# Reading a minibinder interface on a Ferrimonas DUF2057 protein

The surface covered by this minibinder consisted of an exposed β-strand and the loops around it, on a DUF2057 domain-containing protein from Ferrimonas. All structures here were computed rather than measured, as was every verdict on whether an edit strengthened, weakened or maintained binding.

Target sequence: MKARYWPLMALFCPLAMAGELHLPEGFYATAVNGQAVSPHQNRLNLGSGRQVVTLRYANPYLFHKEFHEVLVSAPLYLVFDASNQHYRISATLPTELEAARRFARDPEFSLTSQQQPIPYQTYRYNQAVNALLSR

Starting binder, 65 residues: QEYYFSKDAEFDIFFKYDGVSFVAEAEGESPEFDAVDDDGNPHRFRLLEFDEEDEDYSMRVRLLD

The predicted pose of the binder on its target:
Amino acid sequence: MKARYWPLMALFCPLAMAGELHLPEGFYATAVNGQAVSPHQNRLNLGSGRQVVTLRYANPYLFHKEFHEVLVSAPLYLVFDASNQHYRISATLPTELEAARRFARDPEFSLTSQQQPIPYQTYRYNQAVNALLSR
Amino acid sequence: QEYYFSKDAEFDIFFKYDGVSFVAEAEGESPEFDAVDDDGNPHRFRLLEFDEEDEDYSMRVRLLD
């Protein structure tokens, strides 16, 4: 009896066509949907449907000659509905220390895809938990 | 007063210095620490001041090498 070649089931699992989120200088992510990501990554893979991205602002500019004043915001939970698109966060960053201190307390940014605004919400950790539970 | 990162820190400390991104390695009770750039190269810094309020934080760092 000859060993028959098993038919290779060409498993075209449709690759989950996931979107991508691009972060500008001055913002970084620590998690996507609760899964940790490297803060060095400025391009994040998204799933489909509602996405939760944990962001922080970190000032990129030197304000002093002899040392760097690092300012990092509290976590922001970005929530939006994603599809297989390229999403982009953009922000106008302050270039002076006192403006950066104010910005860090309540960072502002926009979310677009193909230069069109995308609806989103931002929450602090308590607010994000409540929003998710009330879905 | 000397400042240092605890070994029990829950998250990496990310910062930019002169346009380069770094992740601090909080490994000990010293004001000096290594931070790794996005190419994986370590650099030596000194933590001069650290302040945290409502989960935001600020710190002063100086590059040593």

In the starting model, the binder's fifth strand paired with that target strand, with backbone hydrogen bonds from binder Y57, M59 and V61 to target V72, V70 and H68. The binder's first strand added side-chain packing, while binder V23, V36 and D38 gathered around the target loop carrying P39 and H40. Each step made one edit to the best design so far and was compared with that design.

## Loop contacts and the target's H40 patch

Step 1 was D18I, in the loop after the binder's first strand, where the aspartate had rested against target L62. The variant ranked far worse than the start, and no reliable bound pose emerged. Isoleucine might seem a natural partner for leucine, but the loop may have needed aspartate's polarity or its ease in forming turns.

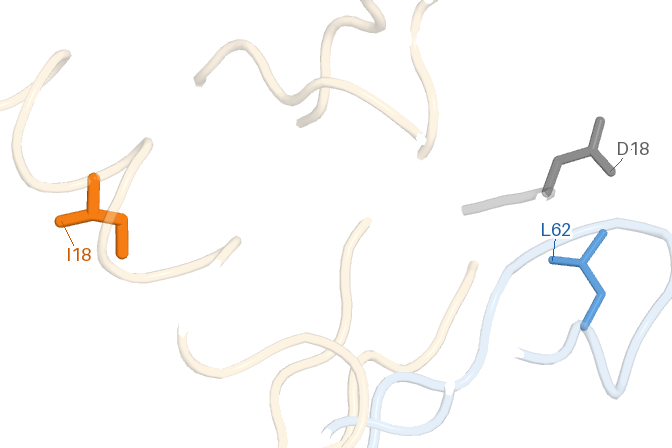
D18I overlaid on the earlier pose near target L62, with the old side chain in gray, the new one in orange and the target in blue. Throughout, dashed lines are the polar contacts of just the one model drawn; some don't hold up in repeat predictions, and the text doesn't count them.

In step 2, E55L replaced a binder loop glutamate that lay against target P75 and Y125. Predicted binding was about the same, and the edit was not kept. Leucine retained Y125 and traded P75 for target N126, while binder R62 gained a hydrogen bond to the backbone of target E66. The exchange of contacts appeared to be roughly even.

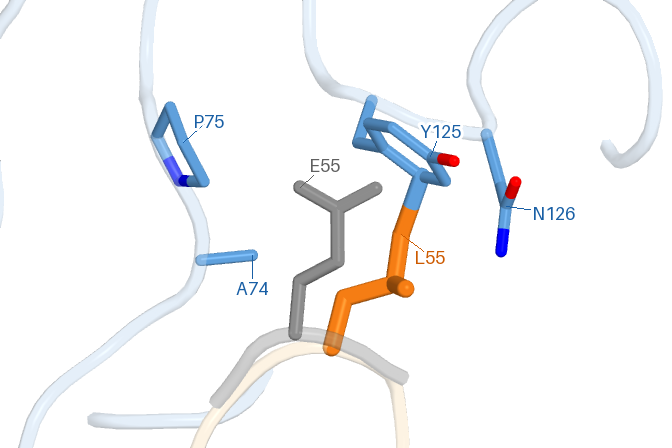
E55L beside target A74, P75, Y125 and N126.

Step 3 tried V23Q on the binder's second strand, where valine touched target P39 and H40. It ranked level with the start, which stayed in place. Glutamine only grazed those two residues. Binder F14 lost target A58 but reached H40, and binder D38 gained a hydrogen bond to that histidine, perhaps making up for the looser packing.

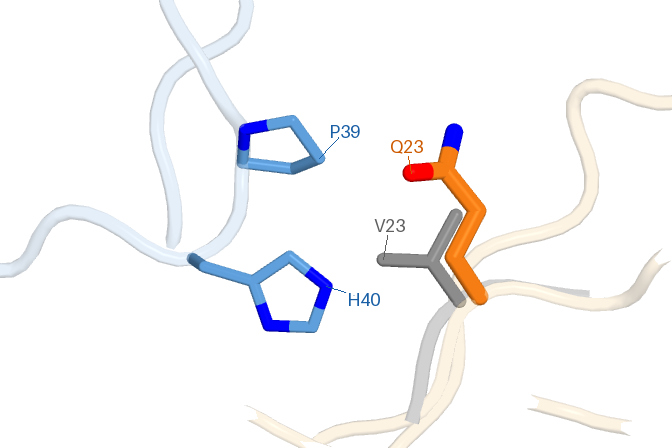
V23Q with target P39 and H40.

Step 4, D38P, changed a binder loop aspartate that leaned on target H40. This design ranked better and became the best so far. Proline still packed against the histidine. Binder S21 gained a hydrogen bond to H40 and binder R62 one to the backbone of target E66, although binder V23 lost target P39. Proline restricts the backbone, so it may have steadied the loop in a shape suited to this patch.

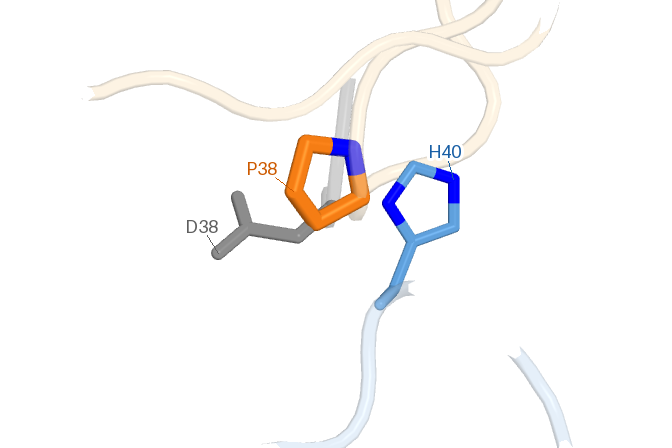
D38P next to target H40.

## The binder's first strand and the loop after it

With D38P carried forward, step 5 introduced G19I at a binder loop glycine whose backbone was hydrogen-bonded to that of target P60. The variant came out far behind in the prediction and could not be placed on the target with confidence. Glycine can adopt backbone angles that are costly for other residues, so isoleucine probably strained or crowded the loop.

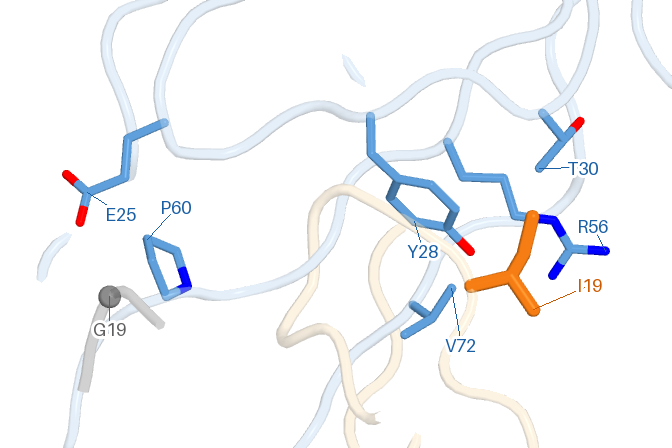
G19I overlaid on the earlier pose, with target residues including E25, Y28 and P60.

Step 6 made F15M in the binder's first strand, where the ring lay on target V70. Predicted binding was far weaker, with no dependable pose to inspect. Methionine is also hydrophobic, which suggests that the flat, rigid shape of phenylalanine mattered, either for covering the valine or for supporting the binder's own fold.

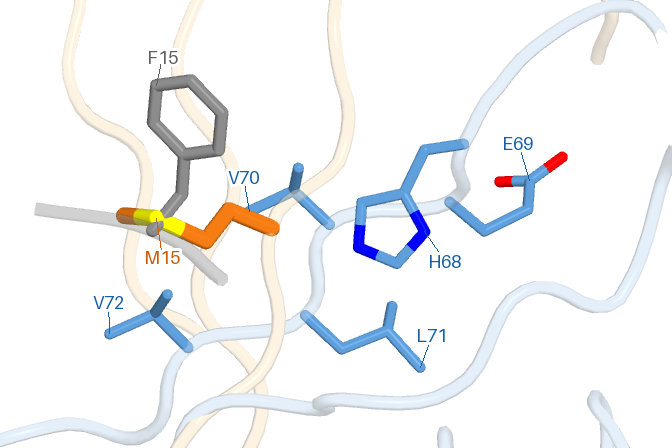
F15M overlaid on the earlier pose along target H68 through V72.

Step 7 returned to the binder glycine that bonded to the backbone of target P60, this time with G19V. It ranked far worse, again without a trustworthy complex. Valine is smaller than isoleucine, but both branch close to the backbone, so the same strain or crowding could explain both results. Unbranched replacements were not tried.

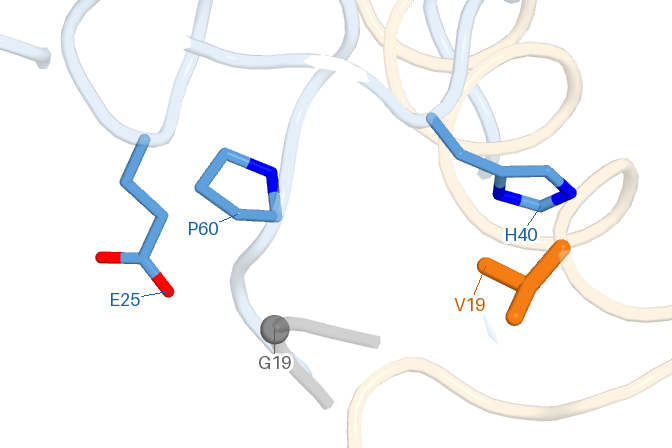
G19V overlaid on the earlier pose, with target E25, H40 and P60.

In step 8, K16G removed a first-strand lysine that packed against target P60, hydrogen-bonded to the backbone of target E25 and used its own backbone to bond to target H68. The design fell far behind in the prediction, and its placement was uncertain. Glycine likely cost both the side-chain contacts and some strand stability. The D38P design remained the best so far.

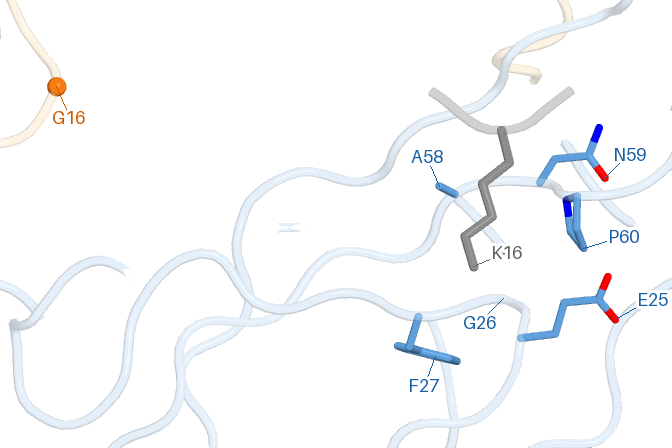
K16G overlaid on the earlier pose, near target E25 to F27 and A58 to P60.

## The flanks of the paired strands

Step 9 was D56V, at the start of the binder's fifth strand, where aspartate touched target S73 and A74. Predicted binding was stronger, and the edit was kept alongside D38P. Valine packed instead against A104 and R105 on a target helix. It favors strands, and plausibly suited the alanine methyl and the hydrocarbon stem of the arginine.

Other contacts moved too. Binder F11 reached target R56, and binder D12 gained a backbone hydrogen bond to target Y28 and packing against target P39. Binder F14, K16 and Y17 lost their respective contacts with target A58, H68 and L62, so the benefit may not have been purely local.

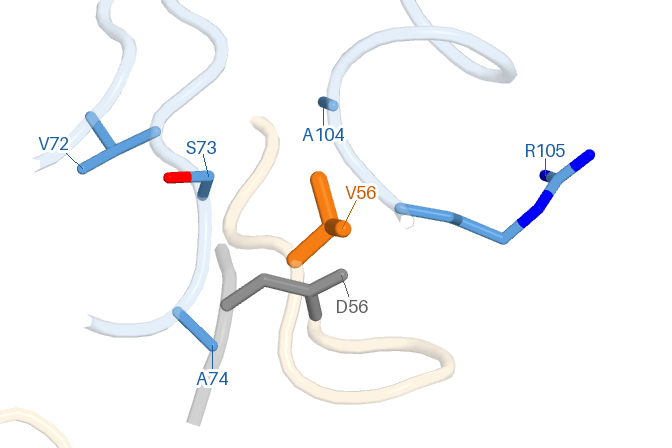
D56V among target V72, S73, A74, A104 and R105.

Step 10 put D37F into the binder's third strand, where the aspartate's backbone was hydrogen-bonded to target H40. The variant ranked far worse. The binder shifted, and phenylalanine found no lasting partner. Binder I13 met target V70, among other new contacts, but binder F11 lost target R56, binder F14 lost target P39 and binder D12 lost its backbone bond to target Y28. The bulky ring may have disturbed the segment facing H40.

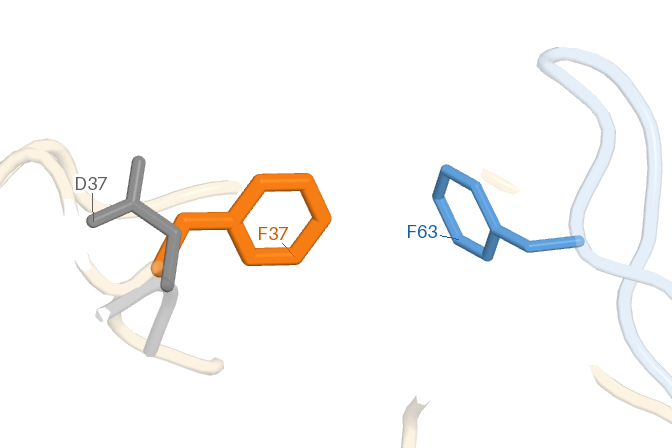
D37F with the earlier binder overlaid on the variant's pose, near target F63.

Step 11, D12E, lengthened the binder loop residue that touched target P39 and bonded through its backbone to target Y28. The ranking hardly moved, so aspartate stayed. Glutamate made the same contacts, suggesting that the extra reach had nothing to add.

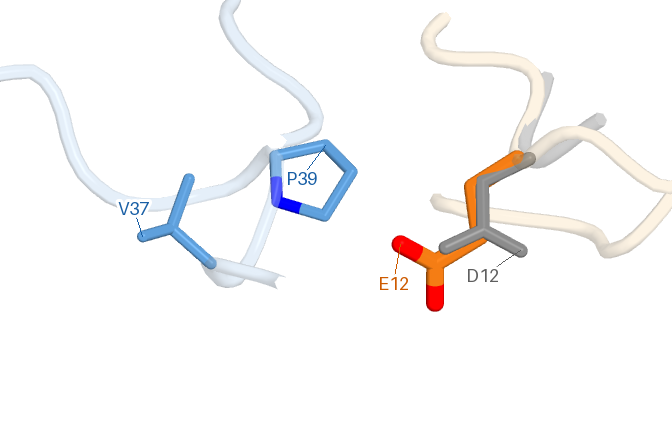
D12E beside target V37 and P39.

Next door, step 12 added a hydroxyl with F11Y, on a binder ring that sat against target R56 and V72. Predicted binding became far weaker. The pose moved and tyrosine held no consistent target contact. Binder D12 lost target Y28 and P39, and binder D18 lost a hydrogen bond to target H68, although binder L48 picked up target F67. Possibly the hydroxyl had neither room nor a partner where the ring had been.

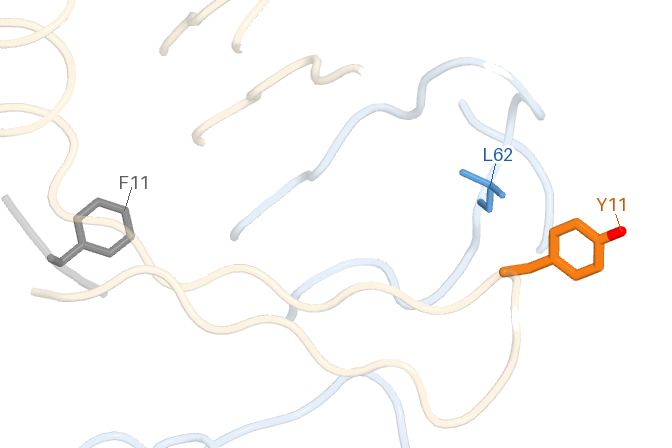
F11Y with the earlier binder overlaid on the variant's pose, near target L62.

## The target's edge strand and the surface around P39

Step 13 reversed a charge on the binder's fifth strand with R60E. The arginine had lain against target F67 and formed a salt bridge with target E69. The edit ranked worse. Glutamate kept the F67 contact but lost the bridge, and probably repelled E69. Hydrogen bonds from the binder's D18 backbone to target H68 and from binder S58 to target R101 also disappeared.

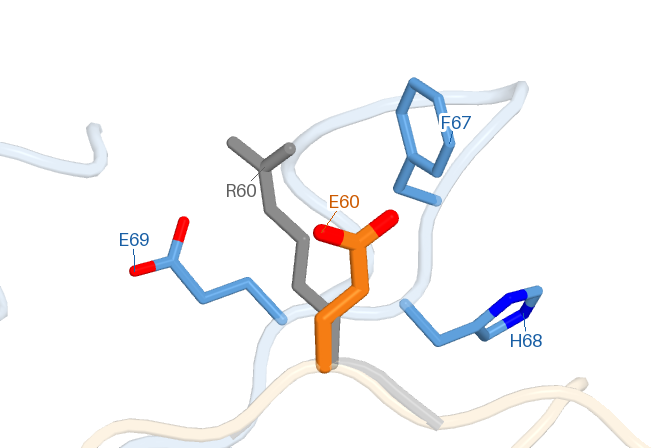
R60E facing target F67, H68 and E69.

In step 14, D12P replaced the binder aspartate that met target P39 and made a backbone bond to target Y28. It came out ahead in the prediction and joined D38P and D56V in the best design so far. Proline kept both contacts and added target T30. Binder E10 gained a backbone hydrogen bond to target R56 as binder F11 left that arginine, and binder Y57 packed against target V72. Since glutamate had made no difference here, proline's compact nonpolar ring or its stiffening of the loop was the likely benefit.

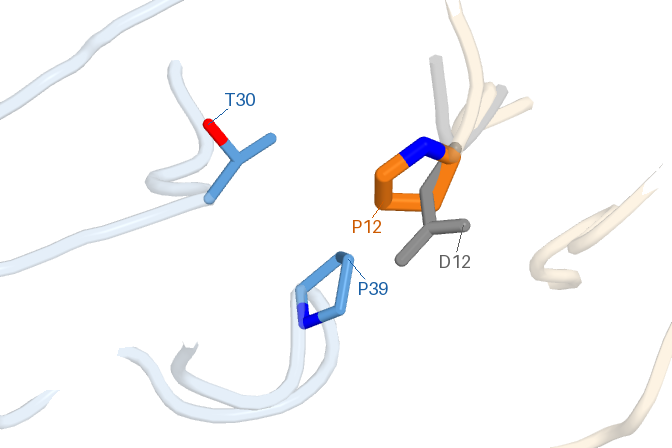
D12P with target T30 and P39.

Step 15 tested V23F, at a binder valine that by then touched both target P39 and H40 again. Predicted binding was essentially unchanged, and valine was retained. The ring covered the same pair, and binder F14 regained target A58. Together with the glutamine result, this suggested a position tolerant of both size and polarity.

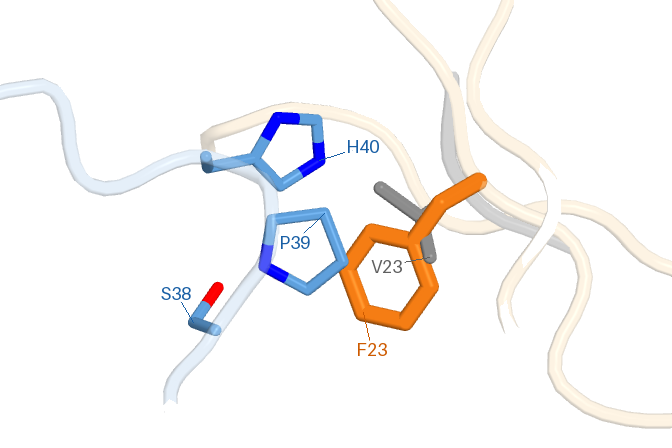
V23F beside target S38, P39 and H40.

Step 16 was R60P, replacing the binder arginine that packed against target F67 and E69 and paired with the latter's charge. This variant ranked worse. Proline touched only F67, although binder P12 gained a backbone bond to target R56. Proline fits strands poorly, but the simplest explanation covering both edits at this position was the missing salt bridge.

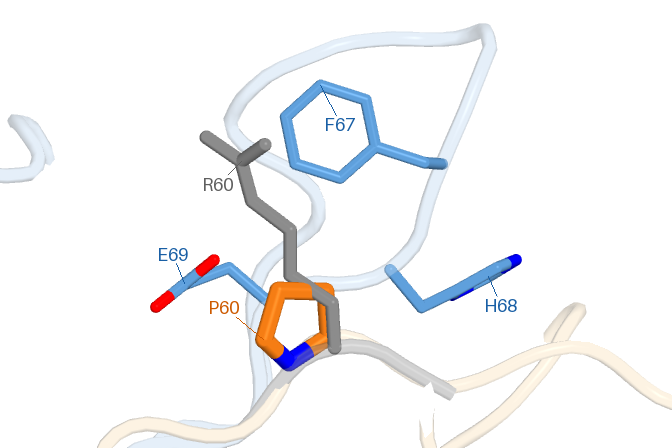
R60P opposite target F67, H68 and E69.

Step 17 made F14Y on the binder's first strand, where the ring rested on target Y28 and P39. The two designs ranked about equally, and the edit was set aside. Tyrosine kept both partners, and binder S21 gained a hydrogen bond to target H40. Unlike binder position 11, this site apparently had room for a hydroxyl.

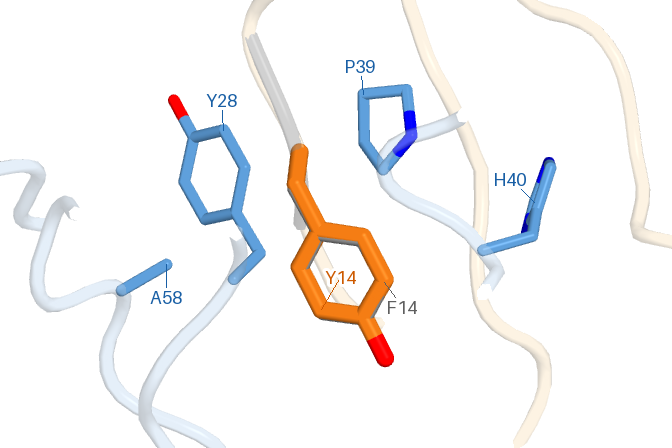
F14Y among target Y28, P39, H40 and A58.

In step 18, Y57E changed a fifth-strand tyrosine that both packed against target V72 and paired with its backbone. Predicted binding stayed much the same, so tyrosine remained. Glutamate preserved the backbone bond and exchanged the packing for a salt bridge with target R56. Binder E10 reached target P75 and binder P12 bonded to R56, while binder S58 lost target R101. The gains and losses may simply have cancelled.

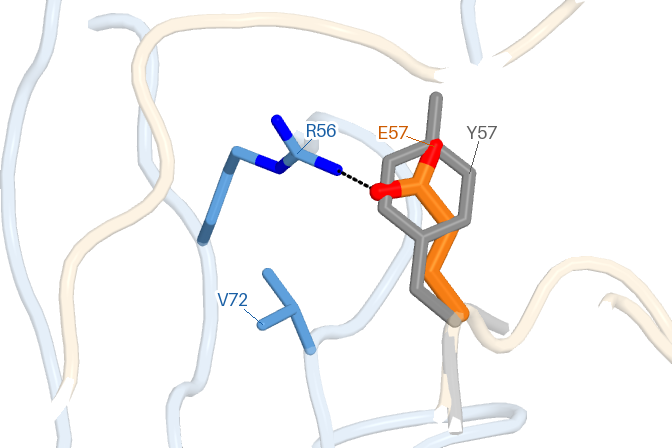
Y57E with target R56 and V72.

Step 19 tried V61Y farther along that binder strand, where valine made a backbone hydrogen bond with target H68. It came out even in the prediction and was not adopted. Tyrosine kept the bond and spread over target H68, E69 and V70. Binder E10 and S21 gained contacts with target P75 and H40, respectively, and binder S58 again lost target R101. The contacts did not clearly explain why the added packing brought no advantage.

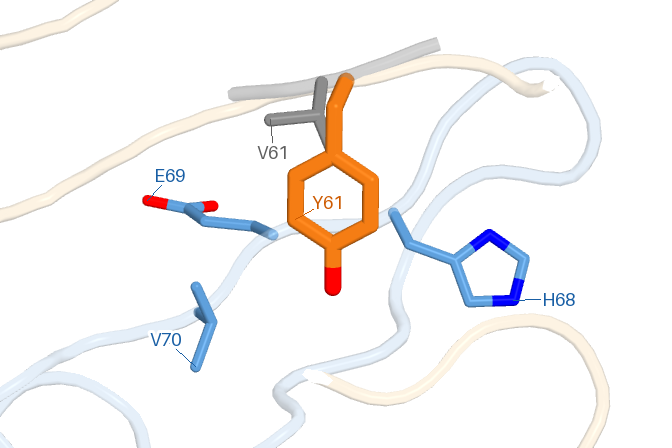
V61Y along target H68, E69 and V70.

## The interface as a whole

The best design overall was D12P/D38P/D56V, reached in step 14. It ranked far better than the start, and its interface was predicted with confidence.

Final binder: QEYYFSKDAEFPIFFKYDGVSFVAEAEGESPEFDAVDPDGNPHRFRLLEFDEEDEVYSMRVRLLD

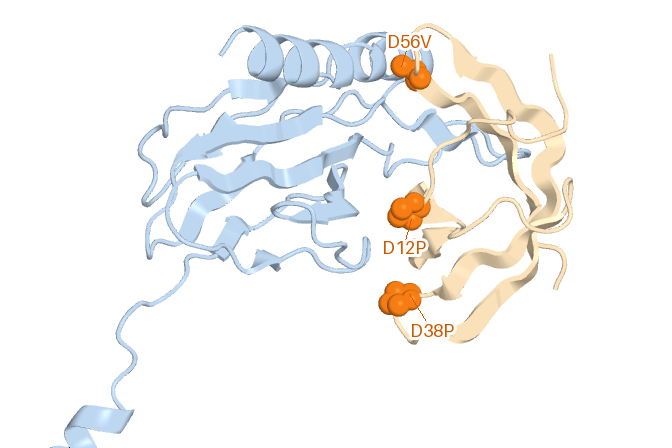
The final complex, with the target in pale blue, the binder in pale orange and the D12P/D38P/D56V side chains as orange spheres.

The predictions favored a binder that paired its backbone at positions 57, 59 and 61 with target V72, V70 and H68. The side chains at binder 57 and 61 each tolerated a very different replacement, whereas position 60 did best with arginine opposite target E69. Around that pairing, compact nonpolar residues were preferred: valine at binder 56 against target A104 and R105, proline at 12 against target T30 and P39, and proline at 38 against target H40. Binder 14 accepted either phenylalanine or tyrosine over target Y28 and P39, and binder 23 was permissive.

The predictions also favored keeping binder F15 over target V70, binder K16 where it ended in a salt bridge with target E25, and binder D18 where it hydrogen-bonded to target H68, along with binder F11 and G19. On the binder, they argued against branched hydrophobic residues at 18 or 19, methionine at 15, glycine at 16, a hydroxyl on the ring at 11, phenylalanine at 37 and loss of the positive charge at 60.